Researcher: The target is a GNAT family acetyltransferase from Bacillota.

Target sequence: MISILFDKTNQRAIALDDNKEIGECTFIANNGIWTINHTIVDSNYQGQGIARRLVDQVVSQARLNQIKVSATCSYAQKLFEKDETYTDILAN

Starting minibinder: QNWIEMAERQGARASKGGFSEVHRFLENVAERLLPAQVQADEASRRGENPEPEYRRIYRGVYEIAMRVVDSLPDPEDRERARALLEFIMKLYAQ

Modeller: All structures and changes in binding described here are computed, not measured.

Researcher: The first candidate is E27H+Y92M. The binder's Glu27 forms a salt bridge with target Arg53 and a hydrogen bond to the backbone of Ile4, while its Tyr92 grazes target Phe6. Is the prediction gain, loss or no change?

Modeller: A large predicted loss, with no reliable placement on the target. Histidine may fit poorly at 27, or methionine at 92, but the pair can't be separated. The starting design remains the template, the best so far on which each candidate is built.

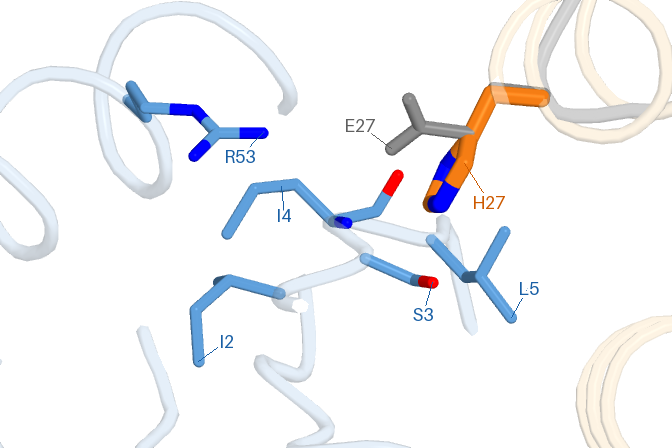
E27H overlaid on the template's pose near target Ile4 and Arg53, with the old side chain gray, the new one orange and target residues blue. Throughout, dashed lines are the polar contacts of just the one model drawn; the text goes by what most predictions agree on, which may be fewer bonds.

Researcher: The binder's Arg80 forms a salt bridge with target Asp18. Tell me what R80D does to predicted affinity.

Modeller: It lowers it sharply, and the binding geometry becomes uncertain. Aspartate would replace an attraction between opposite charges with a repulsion, which is the likely cause.

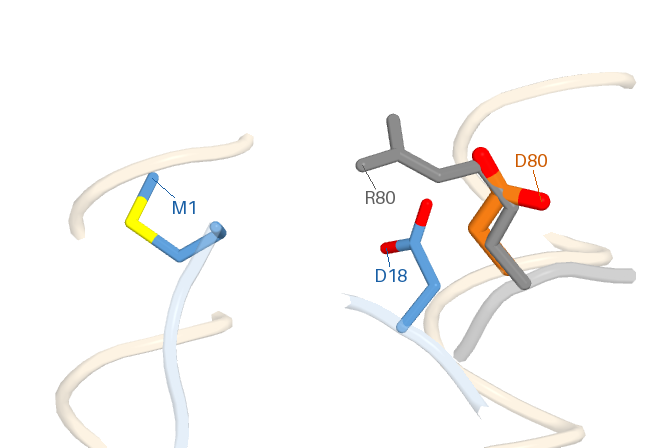
R80D beside target Met1 and Asp18.

Researcher: The binder's His23 lies against target Met1 and Ser3, hydrogen-bonding to the serine. Does H23L show enhanced predicted affinity over the template?

Modeller: No, diminished, with no dependable pose. Leucine can offer nonpolar contact but its side chain cannot hydrogen-bond, so the link to Ser3 probably matters.

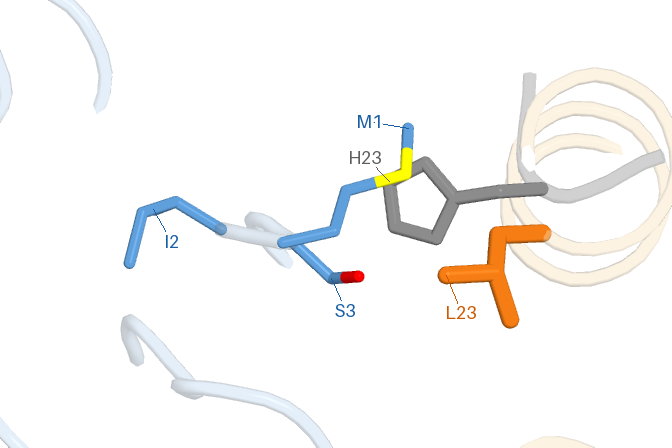
H23L beside target Met1, Ile2 and Ser3.

Researcher: The binder's Ile88 rests on target Leu5. How does I88Q fare against the template?

Modeller: Far worse in the prediction, which finds no convincing complex. A polar amide is presumably a poor substitute for isoleucine's branched hydrocarbon as a cover for Leu5.

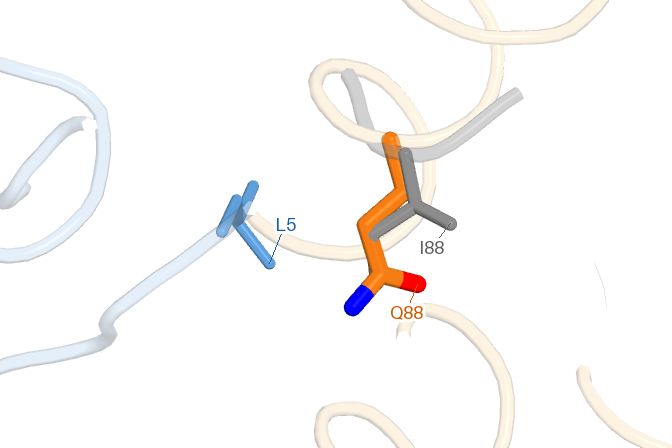
I88Q beside target Leu5.

Researcher: R80K+L91N changes the binder's Arg80, partner of target Asp18, and its Leu91, which contacts target Leu5 and Asp7. Gain, loss or no change?

Modeller: A large computed loss, without a settled pose. Lysine keeps the charge but has less reach and fewer hydrogen-bond donors, while asparagine puts a polar group by Leu5. Either could be responsible.

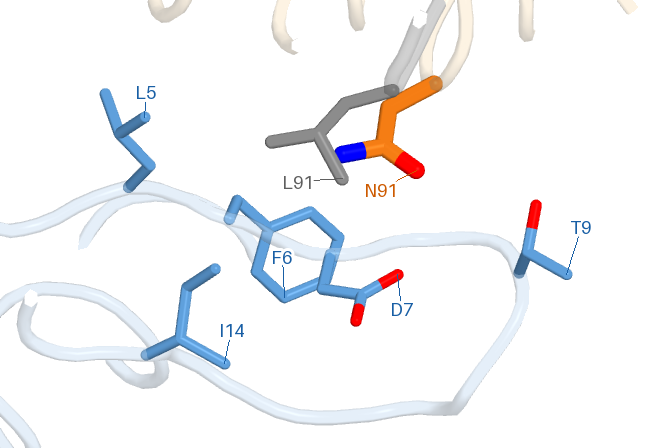
L91N near target Leu5, Asp7 and Ile14.

Researcher: Next is A30E+L84F+L91I. In the binder, Ala30 brushes target Leu5, Leu84 brushes Ser3 and Leu5, and Leu91 sits against Leu5 and Asp7. What happens to affinity?

Modeller: It is predicted to fall steeply, and no trustworthy arrangement emerges. A new charge, a bulky ring and a different branching pattern all arrive around Leu5. They may disturb a close fit, though none can be singled out.

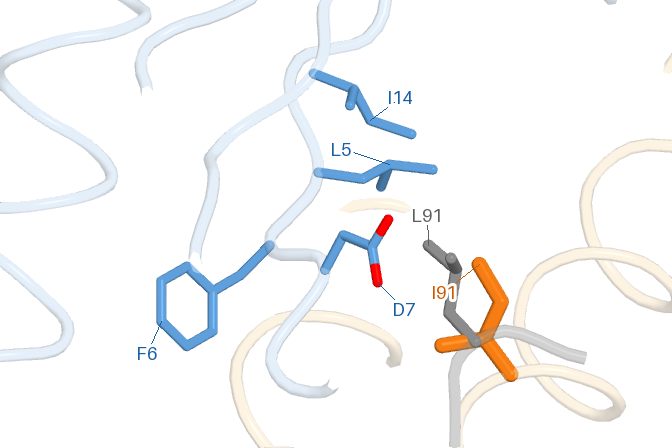
L91I overlaid on the template's pose near target Leu5, Phe6 and Asp7.

Researcher: Does L84Q on its own enhance affinity? The binder's Leu84 has only that light contact with target Ser3 and Leu5.

Modeller: No, predicted affinity is greatly diminished and the pose is unresolved. So faint a contact hardly explains that. Leucine may help seal the nonpolar patch around Leu5, or support the binder's own fold.

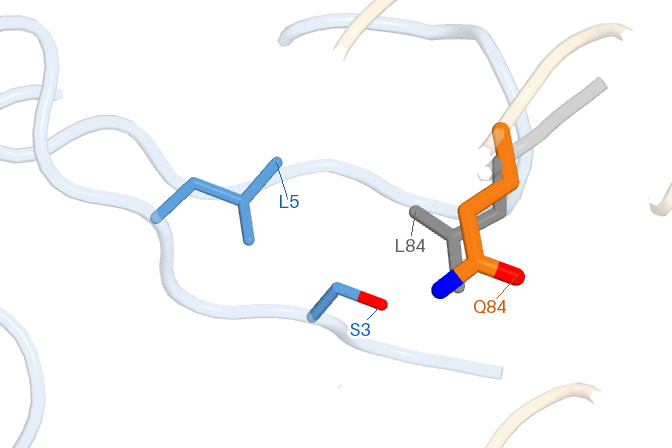
L84Q beside target Ser3 and Leu5.

Researcher: How does R80H fare, with histidine replacing the binder arginine that pairs with target Asp18?

Modeller: Much worse, according to the model, with no credible docking. Histidine is shorter and mostly uncharged at neutral pH, so it probably cannot maintain the salt bridge.

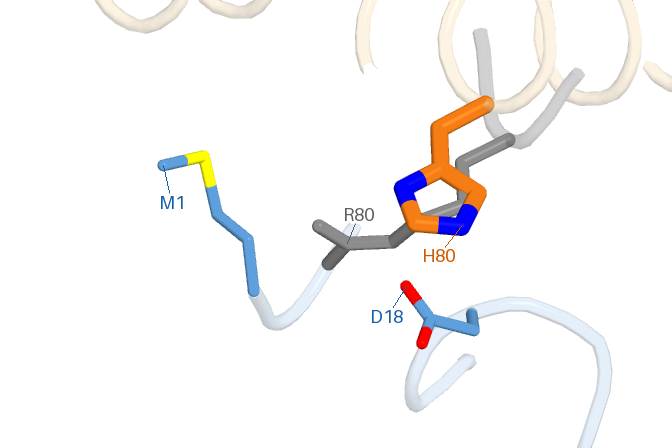
R80H beside target Met1 and Asp18.

Researcher: Now E31Q+L34E+L91E. The binder's Glu31 skims target Gln57 and Gln61, its Leu34 contacts Phe6 and Gln61, and its Leu91 contacts Leu5 and Asp7. Gain, loss or no change?

Modeller: A heavy predicted loss, leaving the placement in doubt. Charges replace leucines beside nonpolar target residues, and Glu91 might also be repelled by Asp7. The share of each substitution is unknown.

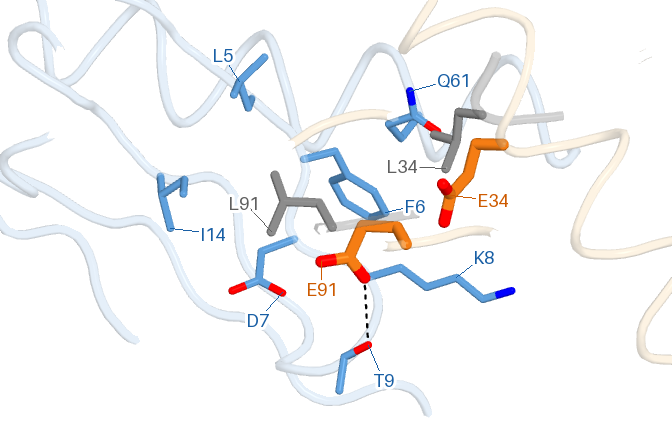
L91E and L34E near target Leu5, Phe6, Asp7 and Gln61.

Researcher: In the binder, Ser20 just reaches target Met1, Leu91 meets Leu5 and Asp7, and Tyr92 grazes Phe6. Tell me what S20V+L91N+Y92M does to affinity.

Modeller: It lowers predicted affinity greatly, again without a reliable pose. Every candidate replacing Leu91 has done badly, which suggests its fit against Leu5 matters, but each also carries other substitutions.

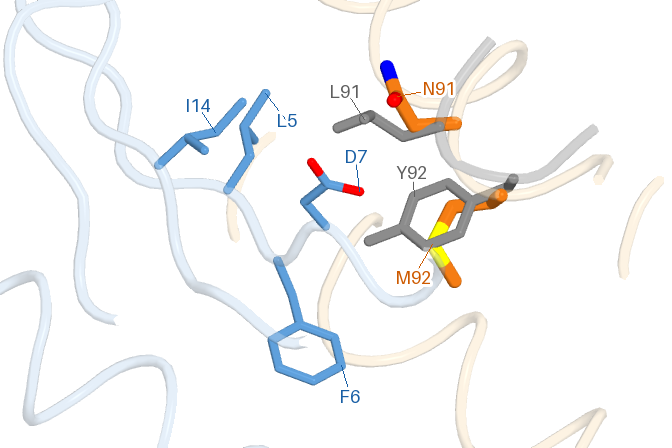
L91N and Y92M near target Leu5, Phe6 and Asp7.

Researcher: R80Y puts an aromatic ring where the binder's arginine bridges to target Asp18. Is predicted affinity enhanced?

Modeller: No, strongly diminished, and the complex is poorly defined. Tyrosine can donate a hydrogen bond but has no positive charge. With aspartate and histidine also failing alone here, the salt bridge looks important.

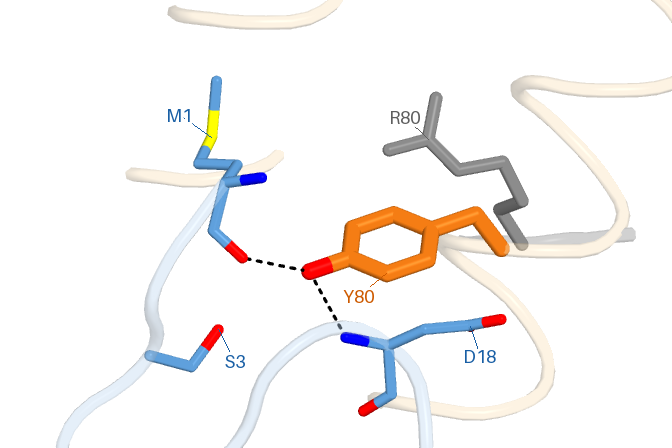
R80Y beside target Met1, Ser3 and Asp18.

Researcher: The binder's Phe87 lies across target Leu5, Ile14 and Leu16. How does F87L compare with the template?

Modeller: It fares better in the prediction and becomes the template. Leu87 keeps the contact with Leu5 but gives up Ile14 and Leu16, so added contact isn't the explanation. The smaller side chain may let the helix settle more comfortably against the target's strand.

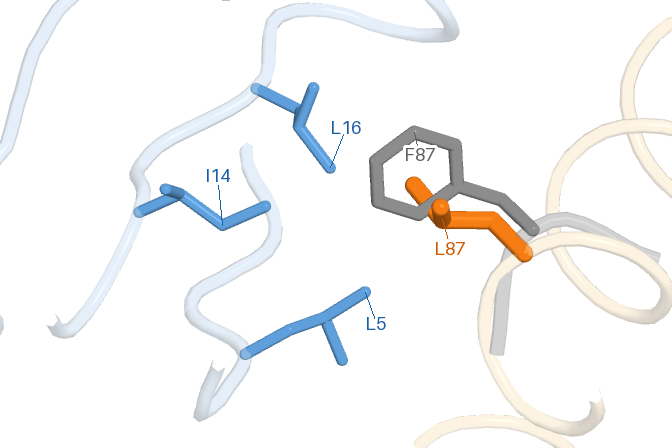
F87L beside target Leu5, Ile14 and Leu16.

Researcher: In this template, the binder's Tyr92 leans on target Leu5 and Phe6 and hydrogen-bonds to the Phe6 backbone. Its Leu84 is still at the fringe of Ser3 and Leu5. Gain, loss or no change from L84H+Y92R?

Modeller: A large predicted loss, with no clear binding mode. Histidine makes position 84 more polar, as the unfavorable glutamine did, and arginine brings a charge toward nonpolar residues. Either or both may be at fault.

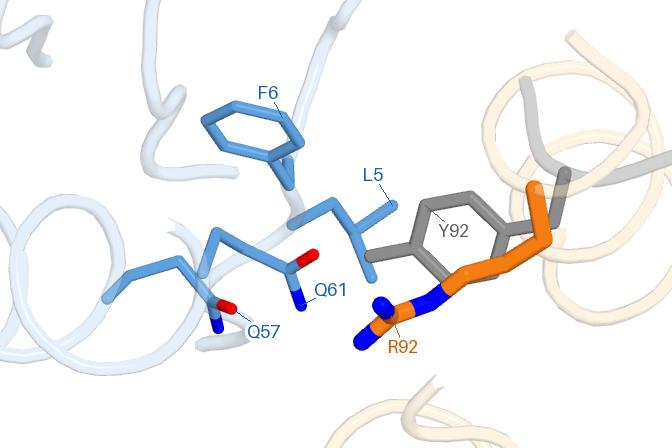
Y92R near target Leu5, Phe6, Gln57 and Gln61.

Researcher: The binder's Ser20 has slight contact with target Met1, and its Glu27 retains the salt bridge with Arg53. What does S20E+E27L do to affinity?

Modeller: It raises predicted affinity, and this candidate is the new template. Glu20 now rests against Met1, and Leu27 against target Ser3. Contact with target Leu64 also passes from the binder's Pro35 to its Leu34. The Arg53 bridge appears dispensable, perhaps because closer packing compensates, but neither substitution can take the credit alone.

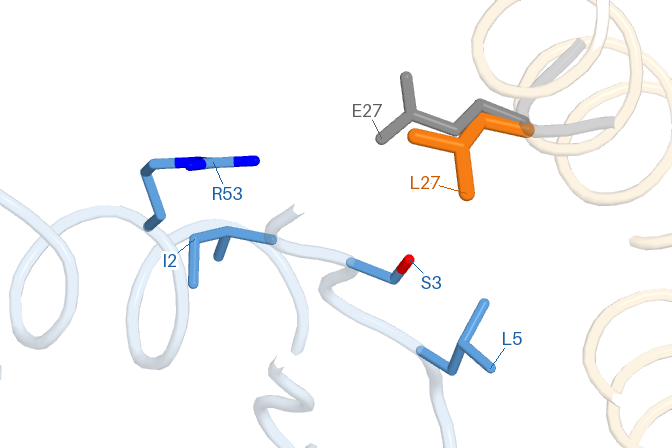
E27L near target Ile2, Ser3, Leu5 and Arg53.

Researcher: The binder's Leu34 and Val38 both touch target Leu64, and its Gln94 hydrogen-bonds to Thr9. Does L34S+V38L+Q94D show enhanced affinity?

Modeller: No, the computed affinity is comparable, so the template stays. Ser34 trades Leu64 for a hydrogen bond to target Gln61, Leu38 keeps the Leu64 contact, and Asp94 has no lasting partner. These changes may offset one another, or this edge may contribute little.

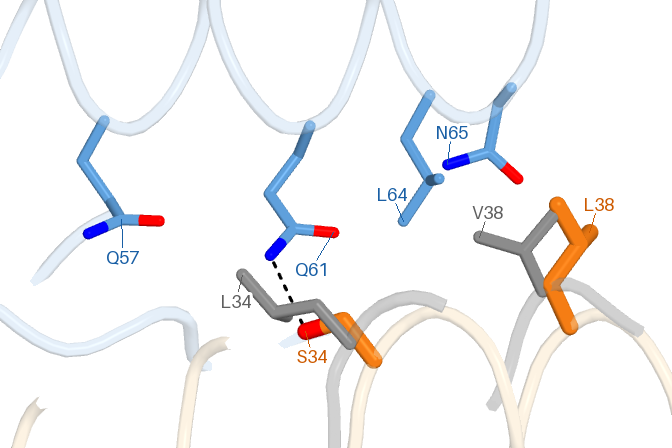
L34S and V38L near target Gln57, Gln61, Leu64 and Asn65.

Researcher: Next is R67I+A81L+Y92H. The binder's Arg67 and Ala81 have no steady partner on the target, while its Tyr92 contacts Leu5 and Phe6 and bonds to the Phe6 backbone. How does this candidate fare?

Modeller: Better, by the prediction, and it takes over as template. Leu81 reaches target Met1, while Ile67 and His92 make no persistent contact. The pose shifts: the binder's Glu31 now lies against target Gln57 and hydrogen-bonds to Ser60, with a backbone hydrogen bond to Gln61. Binder Glu20 lets go of Met1, and Leu34 and Val38 leave Leu64. The nonpolar contact at Met1 and the new polar bonds plausibly outweigh those losses, though no single substitution is shown to be the cause.

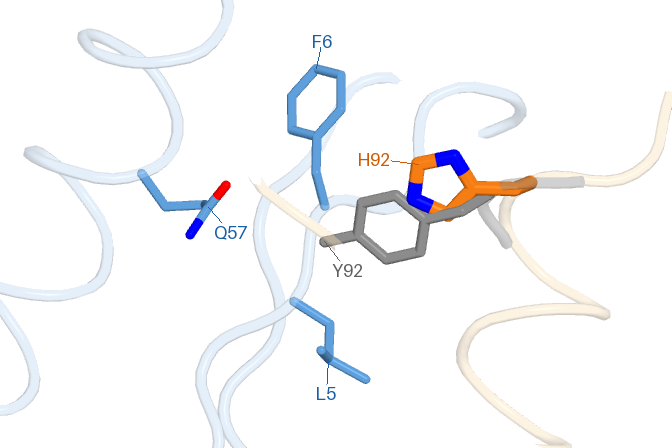
Y92H near target Leu5, Phe6 and Gln57.

Researcher: The binder's Ser15, in its first helix, makes no regular contact with the target. Gain, loss or no change from S15K?

Modeller: Essentially no predicted change. Lys15 also stays clear of the target, so its charge probably has nothing to act on. The substitution is not kept.

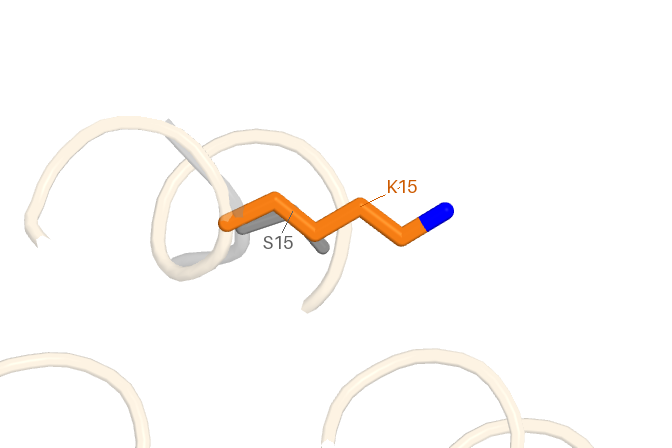
S15K, with no target residue close enough to be drawn.

Researcher: Which design is best overall?

Modeller: The template carrying S20E+E27L+R67I+A81L+F87L+Y92H. It is predicted to bind far better than the starting design, with a confidently modelled interface.

Final sequence: QNWIEMAERQGARASKGGFEEVHRFLLNVAERLLPAQVQADEASRRGENPEPEYRRIYRGVYEIAMIVVDSLPDPEDRERLRALLELIMKLHAQ

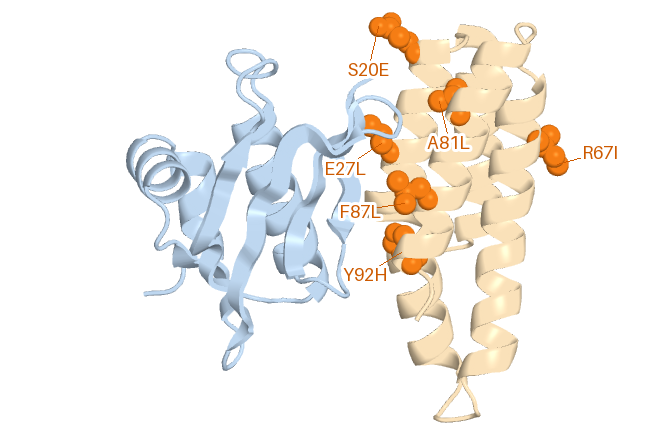
The final complex, with the target pale blue, the binder pale orange and side chains that differ from the start as orange spheres.

Researcher: What does this target want from a binder?

Modeller: The predictions favor nonpolar cover for the target's N-terminal residues. The binder's fourth helix surrounds target Leu5 with Leu84, Leu87, Ile88 and Leu91, and leucine is preferred to phenylalanine at 87. Target Met1 is covered by binder Phe19, His23, Leu81 and Leu84, and target Ser3 by Leu27.

Around that patch, they favor specific polar partners: arginine at binder position 80 for target Asp18, and histidine at 23 to hydrogen-bond with Ser3. In the final model, binder Glu31 also bonds to Gln57, Ser60 and Gln61 on the target's helix, and binder Gln39 to the Leu64 backbone, although their individual worth is untested.

The predictions argue against replacing Arg80, removing the hydrogen-bonding side chain at 23, or putting polar residues at 84 and 88. Leu91 is also best retained, on less direct evidence. The salt bridge to target Arg53 and the contacts of binder Tyr92 can be given up, at least alongside the substitutions that accompany their loss here.